Our target is a PD(D/E)XK endonuclease domain-containing protein from an Anaerolineae bacterium, and our binder is a nanobody. Every structure and outcome here is computed, with no affinity ever measured.

Target sequence: MDHERDKDDPLYWQMRQETDEFLRRQRWWWAHYQNSTLKNKRQIESQQLSHQAEQVVDALIRQMGYRTQTTTHKCPFDLWVQDEAGRAVKVEVKISRFHRLKKGGGRYQCDVRHHDQADLLVFIARNGQDWPFVIPMNHIEPRRNIAIWSFHPEAYGGQWARYLEAWEHLHQAIEAAAERPWQLRLL

Starting nanobody: DVQLVESGGGLVNPGGSLRLSCAASGRTSSIVATGWFRQAPGKEREFVVAIDDDGFTDDAVSLEGRFTISRDNAKNTVYLQINSLRPEDTAVYYCASWVPRPGGFDLTVADVDYWGQGTLVTVSS

Predicted structure:
């Protein structure tokens, strides 16, 4: 019997806040989309894809037993990730569908400029399922782009192949990280 | 039926710059990407940089910022600008091109469809 007890449960208010935030974002998205030019509609769709990627990565990281905190839109990275000891890393999330070239072939790609404030990049190549590449930021900088040229990321043999589903880089970054006790209490 | 001819190699001092050219002829309309590899004495051929039909560029992580690729479509020519040259950059530089594949292609030696003959770059020590 959870009908009235739901309001006394701390989880109820957390779930309600998350639901209300989701609904506000959906209303905001639809309002901006309907009132936008074609060029602006593509921008809004890209922002929605990026938000979906953050949710996917957040869920994967929480399944590993870490705590997460989503940052504000002005922050240069997307997620704080913290273990029980309080060790915290900053995670940037990127996503790409396969960009096909006119003559055939293509690539997944992301712009990695201006993300030197993160410790780790999770880049999702999406082709009907999500293929996370987990890359320490200091293995990337200072370059402009990352590209995965094969449509099948599981068969990709290029310079980023060793990072496919390489979650050990997250674990190693956490093990090396300084403690950060204050910011997770603000969730 | 695609020929790639490199030029511009030579001897340079450390800290210097060099511009390599790769002129393509034959059935060049089939090419979807063109790039550069290099092979130092006793080492395996390694990827340097590539440019695709859309003008997107990709480079090897270890060479960040010193190697720039550009293209002149009117001349069917691709250029490699090498800056801040080091003795470690001494190698034979090969132009390479890719044709489209249904599943894509990697920027690796194994997936290259056409090779040039190479041009030697020597950086004095």

The site is built from strands and loops, with basic target residues such as K103 and R107, the aromatics W149 and F151, and a glycine stretch from G104 to G106. Numbering runs sequentially along each chain, without an antibody scheme. Mutations are always in the nanobody, and each design is compared with the baseline, the best so far.

## Design 1

In silico, S30→D, V32→S and D52→S should raise affinity for the target. In CDR1, V32 lay against target L101 and K103, whereas serine hydrogen-bonds to the backbone of target G104. In CDR2, S52 still touches target W149 but gives up the salt bridge to R107, which the binder's D54 takes over. Position 30 makes no steady contact either way. We cannot divide the credit, and all three mutations enter the baseline.

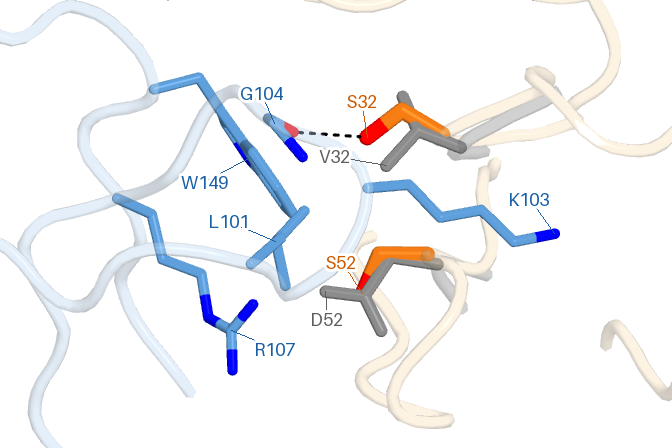
D52→S and V32→S near target K103, G104, R107 and W149, with old side chains gray, new ones orange and target residues blue. Here and below, any dashes link polar atoms that lie close in one sampled model; only those that persist from model to model count as bonds in the text.

## Design 2

Predicted affinity following D30→G, D53→S and R101→Y turns out far lower, with no reliable binding pose. The binder's D30 and R101 had little or no contact, but D53 lay against target K103 and hydrogen-bonded to its backbone. Removing an acid beside that lysine may be the cost.

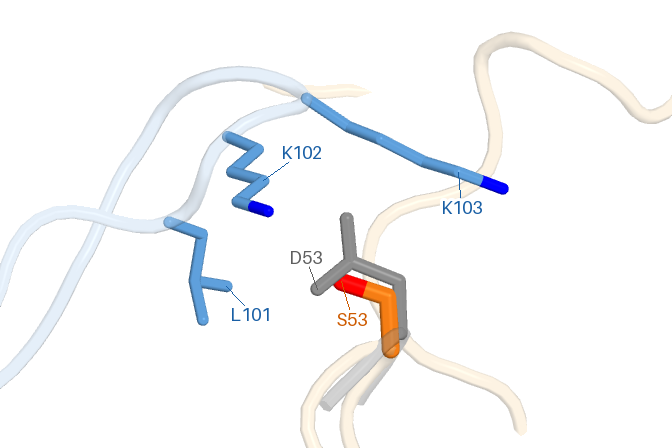
D53→S beside target L101, K102 and K103.

## Design 3

According to the prediction, the P102→N, D106→W and L107→H variant binds far worse than the baseline, and its placement is uncertain. In CDR3, D106 hydrogen-bonded to target S150 and G157, and L107 rested on target W149. A bulky indole and a polar imidazole may suit neither spot.

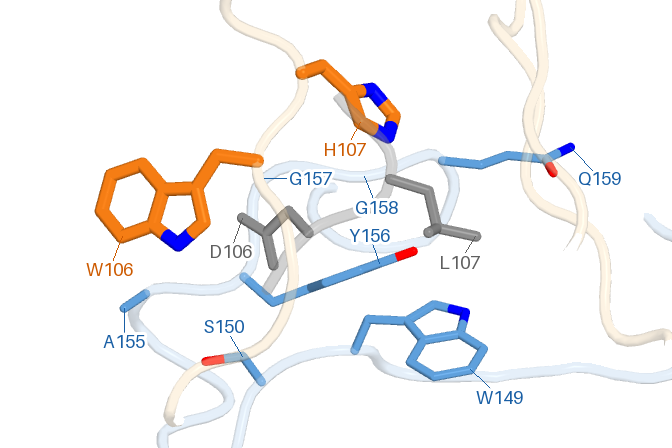
D106→W and L107→H near target W149, S150 and G157.

## Design 4

In silico, D58→K and D106→V should lower affinity sharply, and no convincing complex forms. Lysine replaces the binder's hydrogen-bond acceptor for target W149 and brings positive charge to a basic site. Valine's side chain cannot hydrogen-bond to target S150. Either could be responsible.

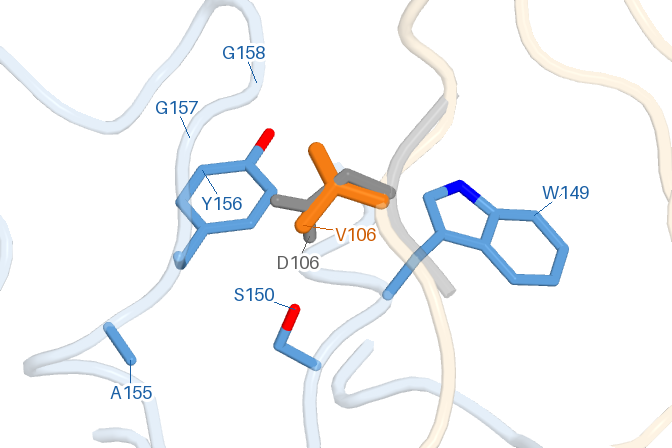
D106→V, laid onto the earlier pose, near target S150 and G157.

## Design 5

Modelled affinity following F105→Y and D106→H turns out higher. The binder's Y105 keeps its backbone bond to target W149 and now leans on target G105. H106 preserves the bond to target S150, touches A155 and pairs backbones with G157. Elsewhere, the binder's F47, A50 and D58 gain packing, while some contacts with target L101 and K103 fade. Retaining an aromatic ring and a polar partner for S150 plausibly helps. Both mutations are carried forward.

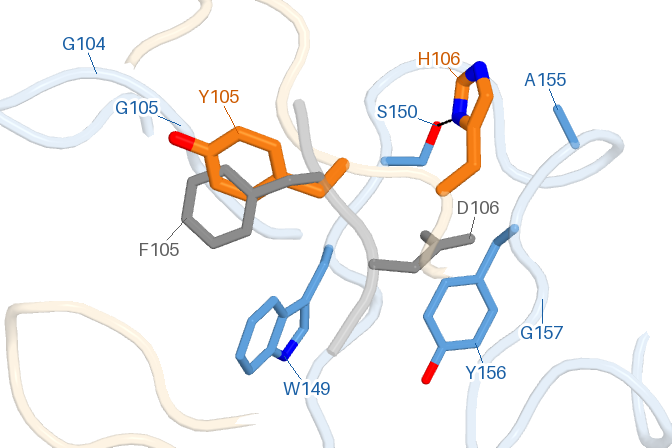
D106→H and F105→Y near target G105, W149, S150 and G157.

## Design 6

According to the prediction, the D53→E, P102→S and H106→E variant binds far worse. E53 trades a salt bridge with target K103 for packing and backbone bonds there, and S102 makes no steady contact. E106 reaches target Y156 and G157 but misses S150, and the new packing by the binder's F47, A50 and D58 disappears. Glutamate may be too long for these positions.

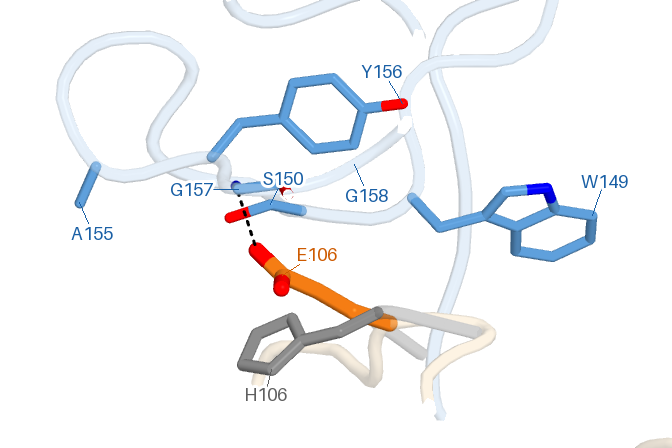
H106→E near target S150, Y156 and G157, with the old binder laid onto the new pose.

## Design 7

In silico, H106→D and V109→E should lower affinity. The pose shifts, and D106 contacts target Y156 and G157 without histidine's bond to S150. CDR1 regains backbone bonds to target K103, but the binder's F47, A50 and D58 lose packing, apparently a poor trade. Position 109 has no steady contact before or after. The baseline stays at design 5.

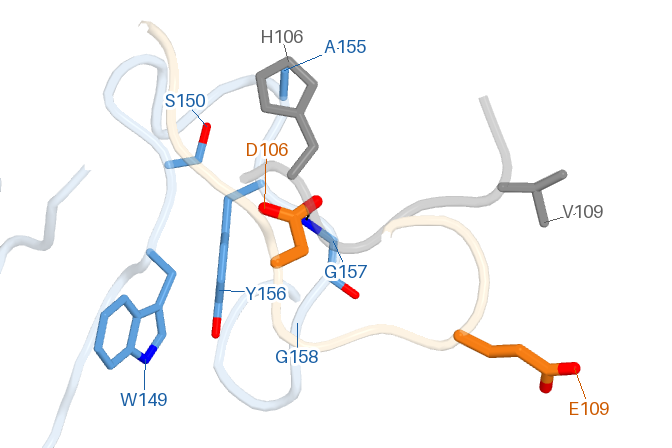
H106→D and V109→E, with target S150, Y156 and G157.

## Design 8

Computed affinity following S32→D, F56→W and D58→E turns out much lower, with no dependable pose. The binder's S32 only grazed the target, but F56 lay on target R107 and A147, and D58 fitted against W149, Y156 and Q159. The latter two mutations keep the chemistry and add size, so crowding is a reasonable guess.

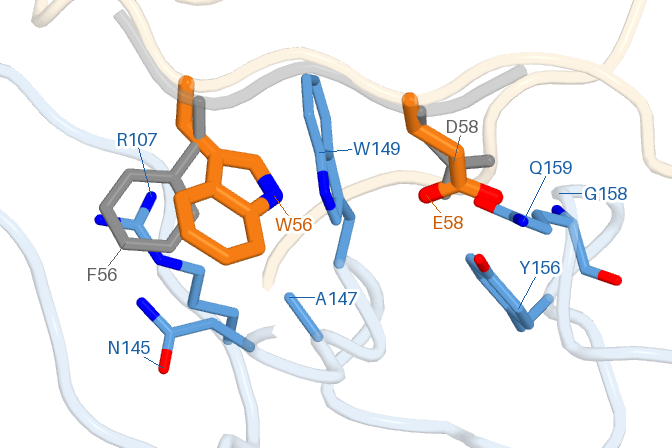
F56→W and D58→E, laid onto the earlier pose, near target R107, A147 and W149.

## Design 9

According to the prediction, the S32→T, P102→Q and Y105→T variant binds far worse and finds no clear pose. The binder's S32 and P102 were marginal contacts, while Y105 covered target G105. Threonine cannot offer that flat surface, and losing proline may also loosen CDR3.

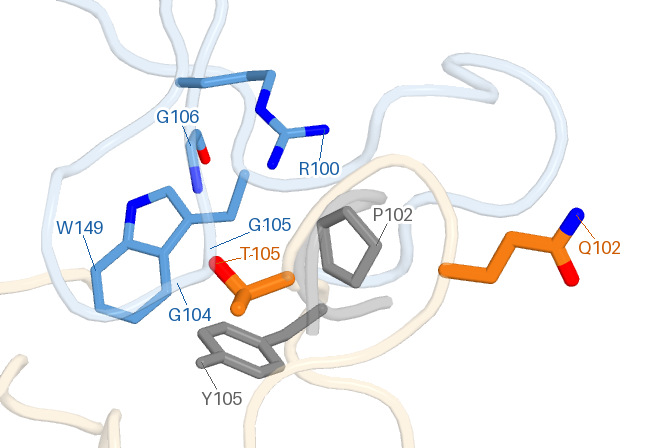
Y105→T and P102→Q, laid onto the earlier pose, near target R100 and G105.

## Design 10

In silico, D58→Y, P100→S and P102→I should weaken binding greatly, leaving the pose unresolved. Tyrosine puts a large ring where the binder's D58 hydrogen-bonded to target Y156 and Q159. The two prolines only brushed the target, so any role they have may lie in shaping the loop.

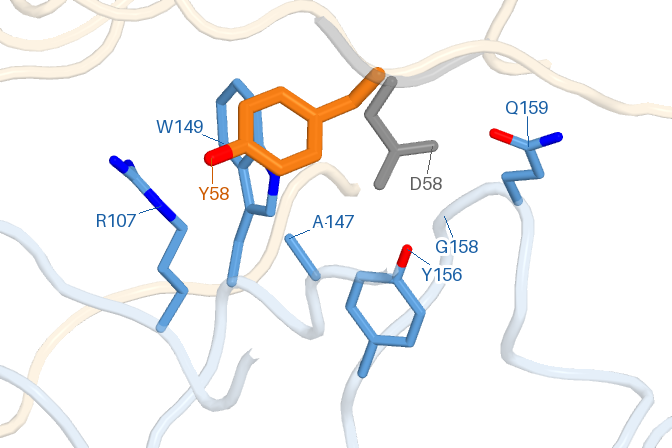
D58→Y, laid onto the earlier pose, near target W149, Y156 and Q159.

## Design 11

Predicted affinity following S52→L, D54→P and R101→S turns out far lower, without a trustworthy complex. Proline cannot replace the salt bridge from the binder's D54 to target R107, and leucine may crowd W149 where serine fitted. The binder's R101 bonded to target G105 through its backbone, which serine could in principle do too.

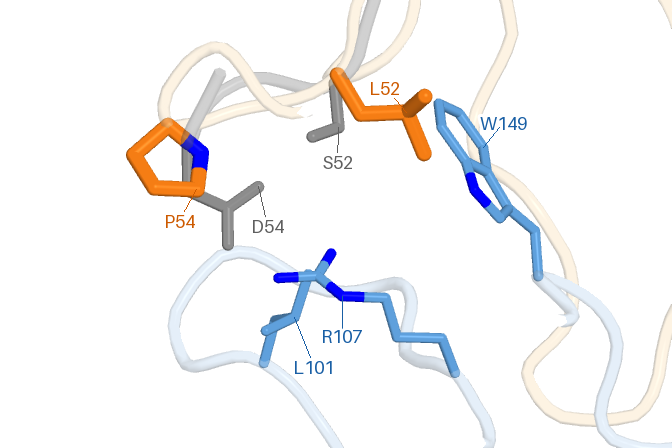
D54→P and S52→L, laid onto the earlier pose, near target R107 and W149.

## Design 12

According to the prediction, the G104→S, H106→D and V109→E variant binds better than the baseline. The pose shifts, and the binder's position 104, formerly a glancing contact, pairs backbones with target G105. D106 hydrogen-bonds to target S150 and the F151 backbone, while E109 remains without a steady partner. CDR1 gains bonds to target K103 and G104, though the binder's F47 and A50 lose their packing.

Now recall design 7, which differs only in lacking G104→S. That single mutation turns a predicted loss into a gain. Since the new bond uses the backbone, serine probably helps by restricting a flexible loop. All three mutations join the baseline.

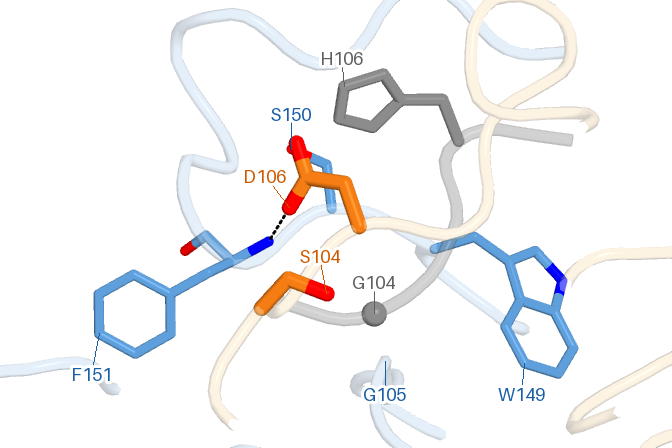
H106→D and G104→S near target G105, S150 and F151, with the old binder laid onto the new pose.

## Design 13

In silico, I31→L, R101→Y and L107→S should cut affinity severely, and no firm pose emerges. The binder's I31 and R101 hardly met the target. L107, however, packed against target G105 and W149 and paired backbones with W149. Serine would remove most of that hydrophobic surface.

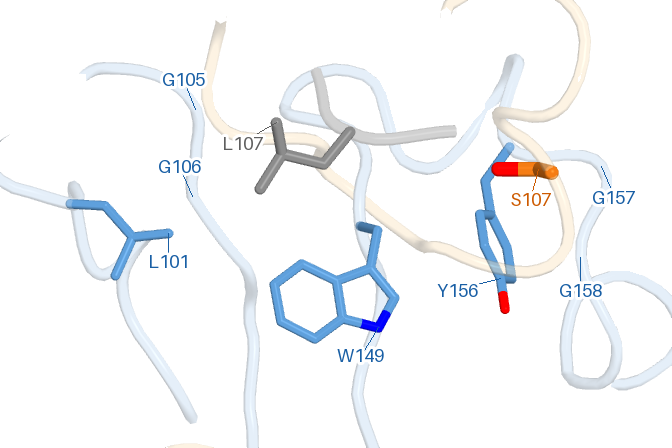
L107→S, laid onto the earlier pose, near target G105 and W149.

## Design 14

Modelled affinity following I31→F and D59→M turns out far lower, with the placement in doubt. The binder's D59 formed a salt bridge with target R144, which neutral methionine cannot make. That seems the likelier cause, although phenylalanine also adds bulk near target K103.

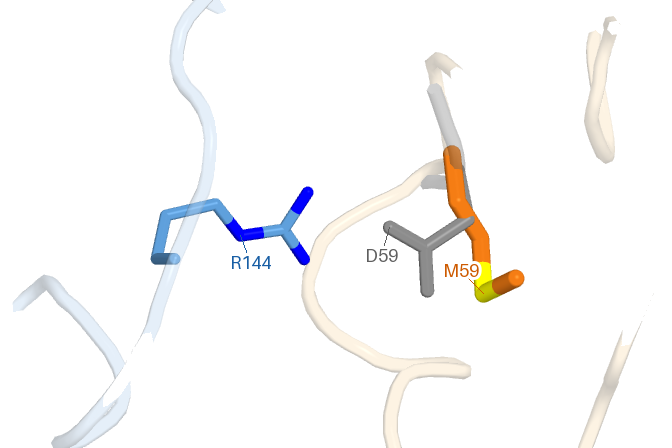
D59→M, laid onto the earlier pose, beside target R144.

## Design 15

According to the prediction, the R101→H and L107→I variant binds far worse, again with no reliable pose. Isoleucine is as hydrophobic as leucine, but branches nearer the backbone and may fit poorly against target W149. The binder's R101 only skimmed target G104, so contacts would not explain any cost from that mutation.

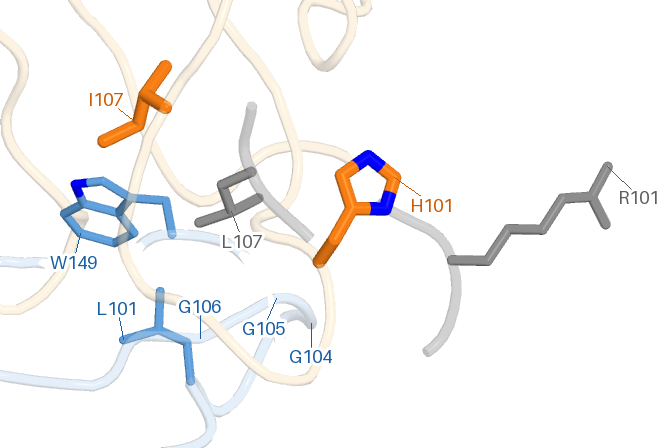
L107→I and R101→H, laid onto the earlier pose, near target G104, G105 and W149.

## Design 16

In silico, D30→N and Y105→H should leave affinity about the same. The binder's position 30 remains at the fringe of target K103. Like tyrosine, H105 packs against target F98 and F151, hydrogen-bonds to R100 and pairs backbones with G106. Either polar ring seems to serve, and we keep the baseline.

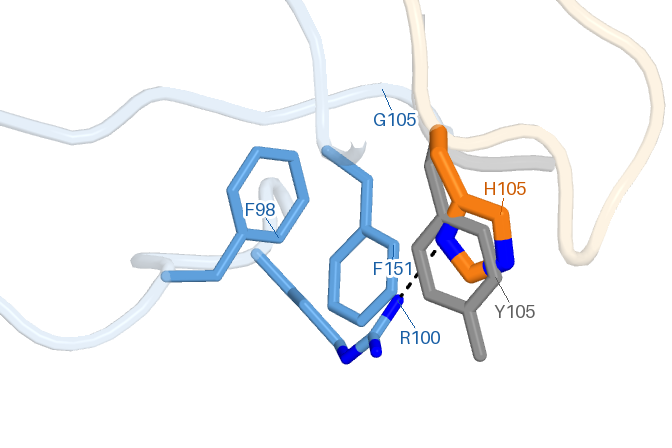
Y105→H among target F98, R100 and F151.

## Design 17

Computed affinity following D53→N, D58→L and Y105→Q turns out much lower, with no credible pose. The binder loses the acids that paired with target K103 and R144, along with the ring that lay against target F98 and F151. Any of these losses could matter.

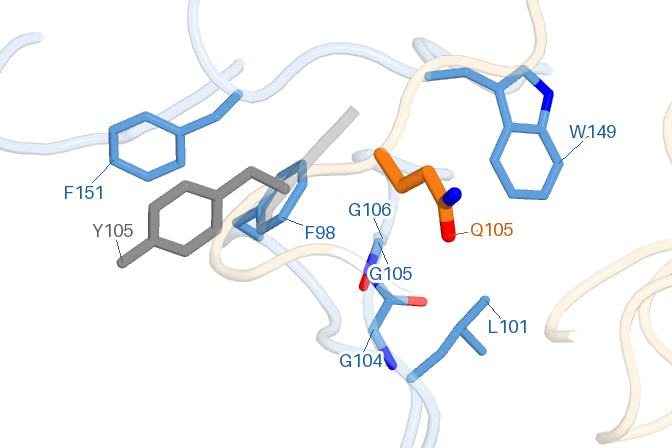
Y105→Q, laid onto the earlier pose, near target F98 and F151.

## Design 18

According to the prediction, the D53→Y, T57→H and D58→L variant binds far worse, and its pose is uncertain. The binder's T57 only grazed target N145. This time Y105 is intact, but the same two acids are gone, which suggests that their charge pairing matters.

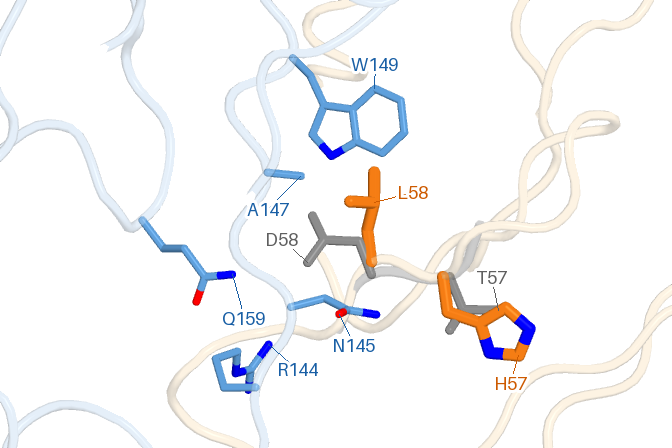
D58→L and T57→H, laid onto the earlier pose, near target R144, N145 and W149.

## What the predictions favor

The best overall is design 12, which has a confidently modelled interface and is predicted to bind far better than the start. It carries S30→D, V32→S, D52→S, G104→S, F105→Y and V109→E.

Final nanobody: DVQLVESGGGLVNPGGSLRLSCAASGRTSDISATGWFRQAPGKEREFVVAISDDGFTDDAVSLEGRFTISRDNAKNTVYLQINSLRPEDTAVYYCASWVPRPGSYDLTEADVDYWGQGTLVTVSS

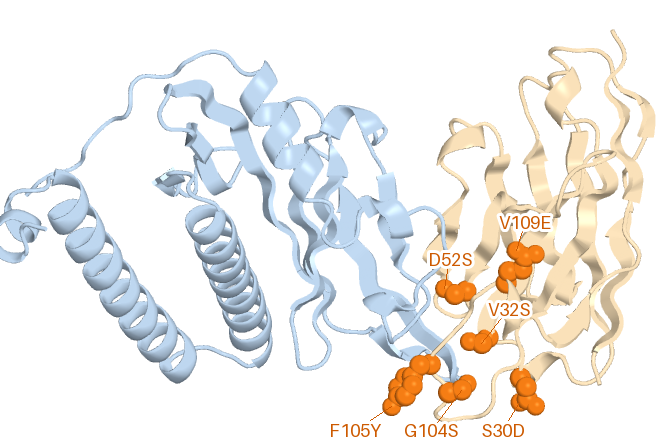
The whole final complex, with the target pale blue, the binder pale orange and side chains that differ from the start as orange spheres.

In CDR2, the predictions favor short acids facing the target's basic residues: D53 for K103, D54 for R107, and D58 and D59 for R144. The binder's F56 spreads over target R107, A147 and W149, while small serines at binder positions 32 and 52 fit beside target G104 and W149.

In CDR3, they favor backbone pairing with the target, supported by serine at 104, the one mutation whose benefit is isolated. Binder position 105 suits a polar aromatic ring against target F98, R100 and F151. Position 106 suits aspartate or histidine, provided the loop lets it reach target S150, and position 107 suits leucine against target W149.

The predictions argue against neutralizing or lengthening those CDR2 acids, removing the ring at 105, or replacing L107. Designs that altered the binder's R101 or its CDR3 prolines also fared badly, despite those residues' sparse contacts. Because these losses all came from combined mutations, take them as cautions rather than proof about any single residue.